Substitutions in a minibinder against a RimJ/RimL family N-acetyltransferase

The binder covers a surface where helices, strands and loops of a bacterial RimJ/RimL family protein N-acetyltransferase meet, presenting aliphatic and aromatic side chains alongside charged ones.

Target sequence: MRLRPYVHSRDFDAIKEWVADERTNAMWSANHAPFPMEKDAFSDFLTAMYDKHGDCPFVAVTDEGETVGFICTSINMESNEAMLAFVIVDPAQRGKGYGKEMIELTARYCFEILKAEAVQLNVFTVNERARKCYESAGFAERHTTPDAFPYGDELWGRCNMVKKNQ

Starting binder, 90 residues: MTKEEEFKELFASLSQELVDTIVRNMIRRAKTDKDLFKRIMSFVYILIEAGVPHDEIISHLKSFKGKLKNESDKRVVQSAIEAAKKLEKK

In silico complex, binder last:
Amino acid sequence: MRLRPYVHSRDFDAIKEWVADERTNAMWSANHAPFPMEKDAFSDFLTAMYDKHGDCPFVAVTDEGETVGFICTSINMESNEAMLAFVIVDPAQRGKGYGKEMIELTARYCFEILKAEAVQLNVFTVNERARKCYESAGFAERHTTPDAFPYGDELWGRCNMVKKNQ
Amino acid sequence: MTKEEEFKELFASLSQELVDTIVRNMIRRAKTDKDLFKRIMSFVYILIEAGVPHDEIISHLKSFKGKLKNESDKRVVQSAIEAAKKLEKK
């Protein structure tokens, strides 16, 4: 598996296909991304996230050349930590370890190239699959904000997780 | 493991988009112009050790510089370009 930058004309259709419903969009983007996902609106969203947070989008590609994941990196301006955001793997490719591998590769990029002291992320408590994946990649819970995100009649907690540069 | 192997483990290939992405992240992380220069040169050394031709590295940095609006960042990137040229000559 390797990383490369997201290329809007090349990769948009894959991301649209993976973010197939409102619940997935909410878990993936906290509803910051527009839904239904449209090509021009998604480009504007990525530009806005770069301008606001410095979010830089990557895709993960298998050794066979298949695009299987999407992830953004940014800088936490207060903590001098890298941040991972908008993490998703192709739902049809789940259970193959691609999520763990993509997170590990992206953390290595943050440590070795960007010289980050740590890497952090936020994940909703209802997203048990993602939380377990991050734990397996060496992330640990730092704190949880209960009832942080309303979704219909549900309230989702938000977990902050950190991996330190070893 | 060699530096070439380490770079290839992280990324599919060197592209202008990858250089732009990495150096923009460095601009956002750097505390000072001196810190930014050191970060860019660390990346340049990784690319040289990975076997990327000096002229290709310089071409990518020049293209990236042309996209910047901040004059201080442009000067730092220009200094990195000049340093990369000097490394080619030994």

The structures and their effects on binding all come from computation, so they are plausible estimates rather than measurements. Each mutant is made from the parent sequence, meaning the best design so far, and compared with it. All substitutions are in the binder.

1. Problem: What does R to M at position 24, in helix 2, do? Solution: It is predicted to impair binding. Binder R24 lies against target Y50, and the mutant has no reliable placement. Methionine is long but uncharged, so it may suit the aromatic ring less well. R24 stays.

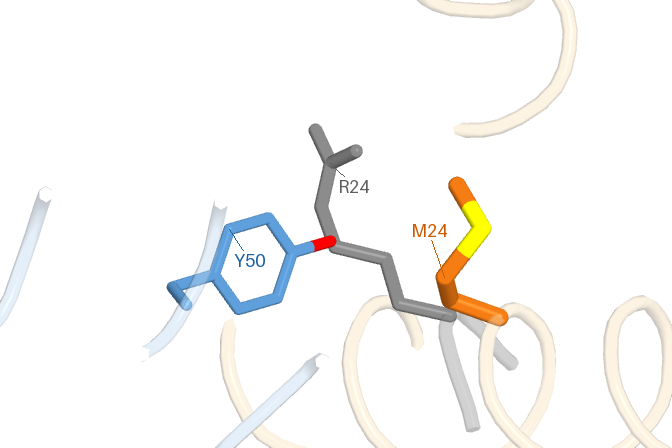
R to M at position 24, with the old side chain gray, the new one orange and target Y50 blue. Each close-up shows one of several predicted models, with close polar atoms joined by dashes; some don't hold up in repeat predictions, and the text doesn't count them.

2. Problem: How does R to K at position 29, in helix 2, fare? Solution: The predicted loss is large, and the parent sequence stands. Arginine touches target I75 and A116 and hydrogen-bonds to N80 and the L114 backbone, whereas the mutant's position is uncertain. Lysine probably brings bulk and charge without reproducing those bonds.

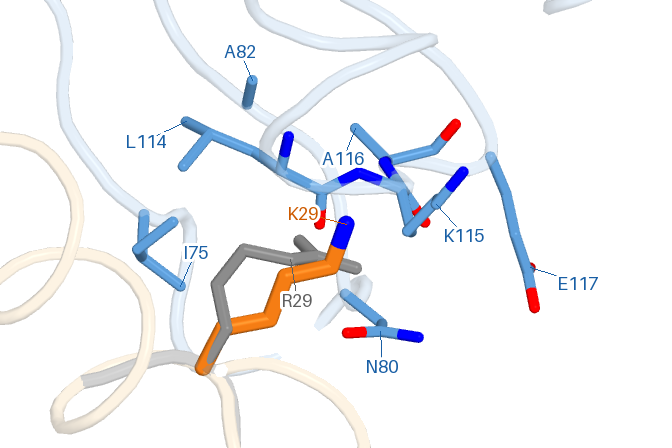
R to K at position 29, overlaid on the parent's pose, with target I75, N80, L114 and A116.

3. Problem: What follows from K to E at position 8, in helix 1? Solution: It is predicted to weaken binding greatly, so K8 remains. Its backbone hydrogen-bonds to target R2, and no dependable complex emerges with glutamate. A backbone contact does not explain this sensitivity to the side chain.

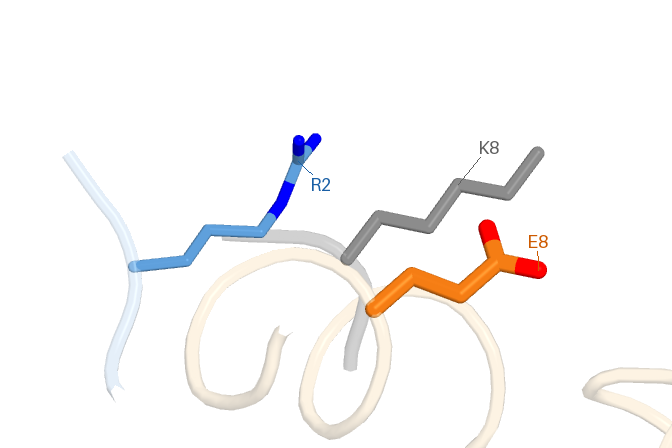
K to E at position 8, with target R2.

4. Problem: What about R to I at position 28, in helix 2? Solution: This is predicted to be very harmful and is dropped. Arginine rests against target G54 and I75; the mutant cannot be placed with confidence. Short, branched isoleucine may lack the necessary reach.

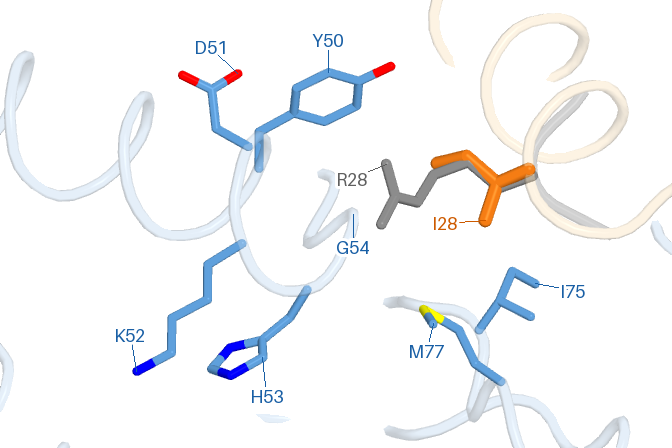
R to I at position 28, overlaid on the parent's pose, with target Y50, G54 and I75.

5. Problem: How does E to I at position 17, in helix 2, compare? Solution: It brings a large predicted loss, and E17 is retained. Glutamate contacts target P5, while isoleucine leaves the binding mode unresolved. The site may prefer a flexible, polar side chain, although that contact alone says little.

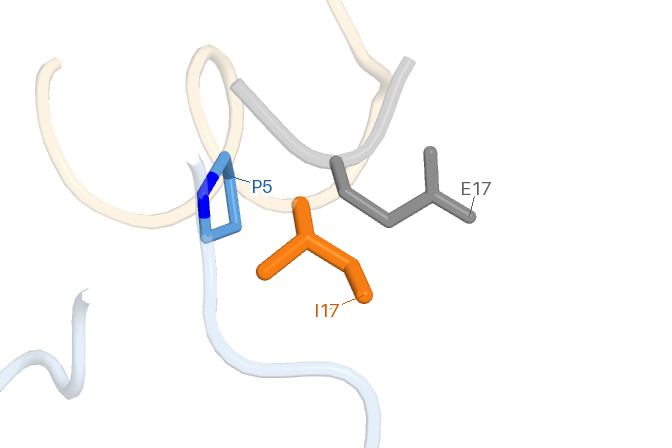
E to I at position 17, with target P5.

6. Problem: What does I to Y at position 46, in helix 3, do? Solution: It is predicted to improve binding greatly, and this mutant becomes the parent sequence. Both residues lean on target I113. Elsewhere, binder E6, F11 and A12 gain packing against target E112, I113 and R2, respectively. The larger, polar-tipped ring may adjust how the binder sits, bringing helix 1 closer.

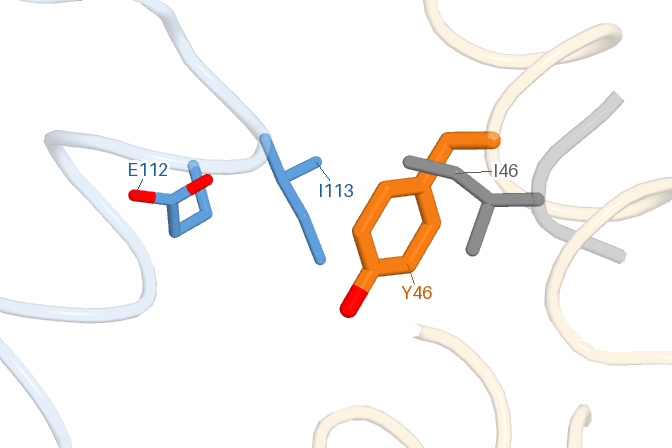
I to Y at position 46, with target E112 and I113.

7. Problem: What comes of K to L at position 31, in a loop? Solution: The substitution is predicted to impair binding severely and is discarded. Lysine only grazes target M77, yet the mutant has no trustworthy bound arrangement. So faint a contact does not account for the result; perhaps this loop needs a charged residue.

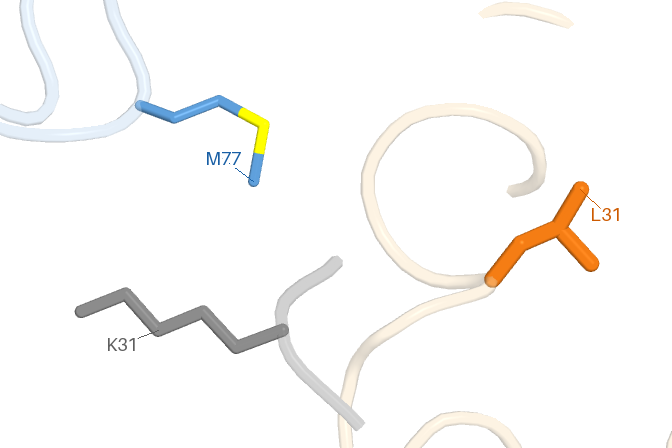
K to L at position 31, overlaid on the parent's pose, with target M77.

8. Problem: How does A to G at position 12, in the loop after helix 1, fare? Solution: The predicted gain is large, and G12 joins Y46 in the parent sequence. Alanine sits against target R2, which glycine merely brushes, and binder F11 loses contact with target I113. Reduced packing does not explain a gain, but glycine may allow a more comfortable backbone turn.

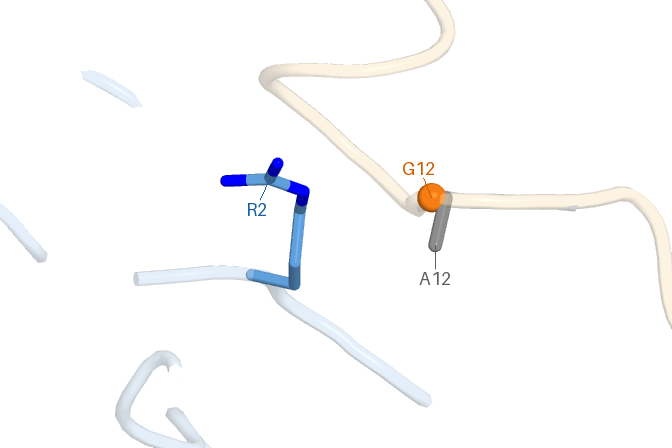
A to G at position 12, with target R2.

9. Problem: What is the effect of E to R at position 9, in helix 1? Solution: It is predicted to be harmless but offers no advantage, so E9 stays. Either side chain only skims target M1, R2 and L105 in this comparison, which probably explains why charge reversal is tolerated.

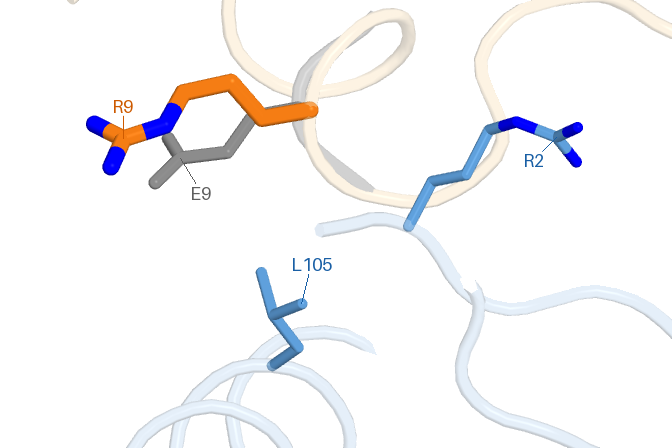
E to R at position 9, with target R2 and L105.

10. Problem: What happens with L to F at position 10, in helix 1? Solution: A large predicted loss leaves the parent sequence unchanged. Leucine nestles against target L105, R108 and Y109 while its backbone hydrogen-bonds to that of target L3. The mutant finds no convincing fit, suggesting that a rigid ring is too bulky here.

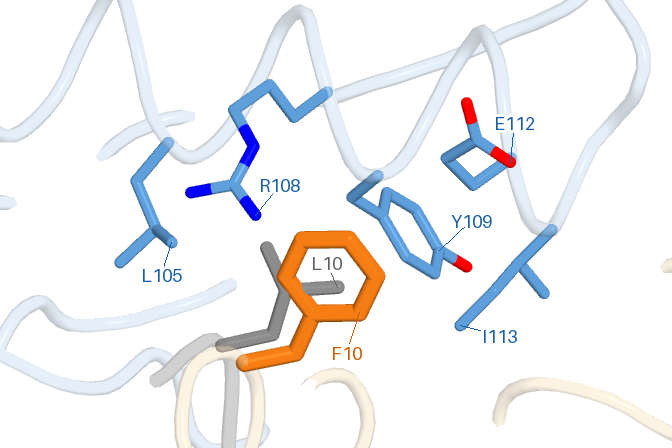
L to F at position 10, with target L105, R108 and Y109.

11. Problem: How does L to M at position 18, in helix 2, compare? Solution: It is predicted to weaken binding sharply and is not kept. Leucine touches target P5, and methionine also reaches R4 and F58. However, binder F11 loses target L3, and binder R24 loses its packing and hydrogen bond with target Y50. The longer side chain may nudge the binder away from more useful contacts.

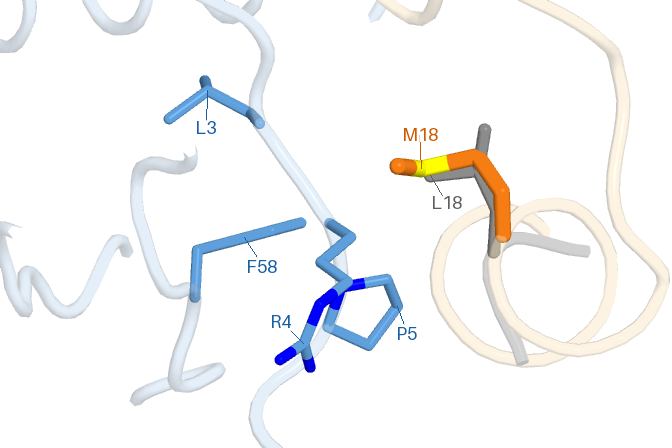
L to M at position 18, with target L3, R4, P5 and F58.

12. Problem: What does L to F at position 18 do? Solution: It is predicted to be very harmful, so L18 remains. The complex, in which leucine meets target P5, becomes uncertain with phenylalanine. Together with the methionine mutant, this suggests that shape matters beyond hydrophobicity.

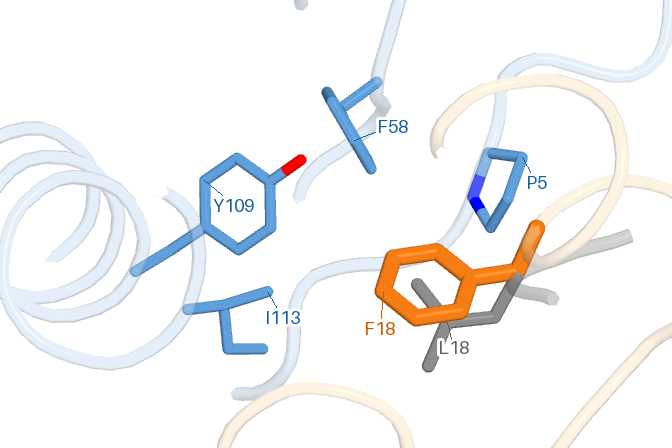
L to F at position 18, with target P5, F58, Y109 and I113.

13. Problem: What follows from Y to F at position 46, in helix 3? Solution: The predicted loss is large, and Y46 is retained. Both rings contact target I113. Binder N25 and R28 gain packing with target L114 and Y50, respectively, but binder E6 loses target R108, and R28 loses its hydrogen bond to the target K52 backbone. Tyrosine's hydroxyl appears to matter, although no partner for it is evident.

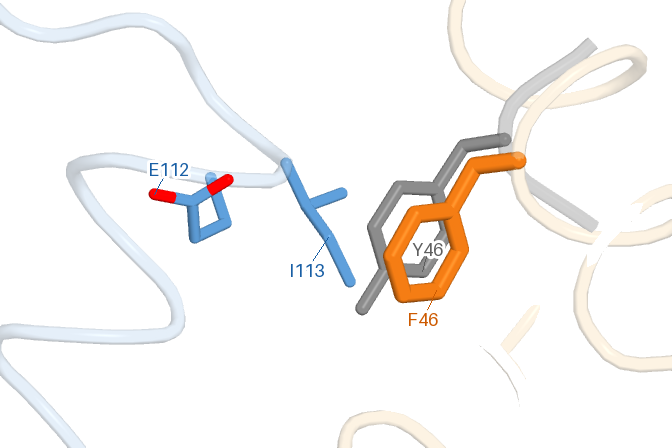
Y to F at position 46, with target E112 and I113.

14. Problem: What about F to Y at position 11, in helix 1? Solution: This is predicted to impair binding greatly and is set aside. Phenylalanine lies among target L3, F58 and Y109, whereas the mutant lacks a reliable placement. Burying a hydroxyl in this largely nonpolar patch is probably costly.

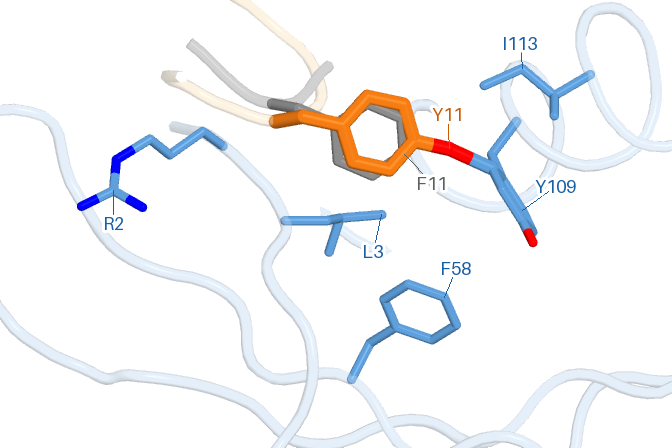
F to Y at position 11, with target L3, F58 and Y109.

15. Problem: How does E to V at position 6, in helix 1, fare? Solution: It is predicted to weaken binding, so E6 stays. Both residues touch target R108 and E112. Valine removes a negative charge near E112, but binder K3 loses its salt bridge to that residue, and binder F43 loses target I113. These losses may outweigh the relief from repulsion.

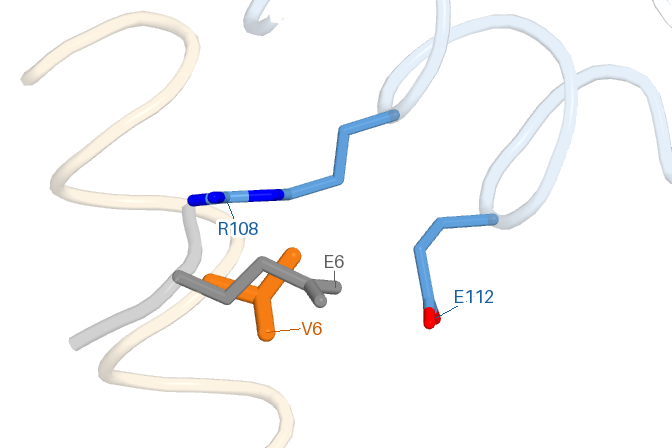
E to V at position 6, with target R108 and E112.

16. Problem: What is the effect of R to G at position 29, in helix 2? Solution: It is predicted to strengthen binding and is carried forward. Arginine's packing with target I75 and M77 and its hydrogen bonds to N80 and L114 give way to a hydrogen bond between the glycine and M77 backbones. Binder T21 shifts from target C56 to P5, binder N25 gains contact with C56 and a bond to the target T73 backbone, and binder R28 loses its bond to target K52. Removing the side chain may permit a close backbone approach that neither arginine nor lysine allows.

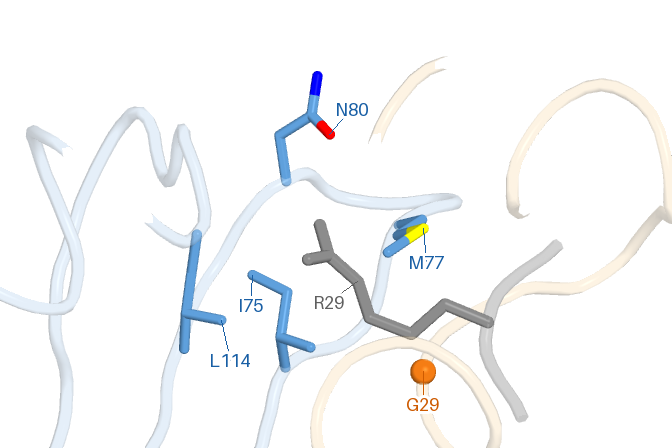
R to G at position 29, with target I75, M77, N80 and L114.

The best design overall combines A to G at position 12, R to G at position 29 and I to Y at position 46. It shows a large predicted gain over the start, with a confidently modelled interface.

Final sequence: MTKEEEFKELFGSLSQELVDTIVRNMIRGAKTDKDLFKRIMSFVYYLIEAGVPHDEIISHLKSFKGKLKNESDKRVVQSAIEAAKKLEKK

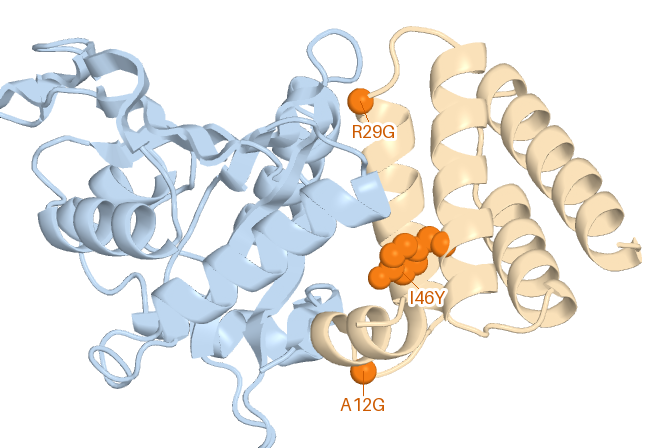
The whole final complex, with the target pale blue, the binder pale orange and side chains that differ from the start as orange spheres.

The predictions favor a closely fitted hydrophobic center: binder L10 against target L105 and Y109, F11 against L3 and F58, L18 against P5, and Y46, complete with its hydroxyl, against I113. Binder I22 and M26 add packing, and N25 and R39 add hydrogen bonds, though no mutant tests them.

Around that center, they favor long, charged side chains at binder E6, K8, E17, R24, R28 and K31, and glycine at positions 12 and 29, while position 9 accepts glutamate or arginine. They argue against nonpolar replacements at 6, 17, 24, 28 and 31, glutamate at 8, lysine at 29, phenylalanine at 10, 18 or 46, methionine at 18 and a hydroxyl on the ring at 11.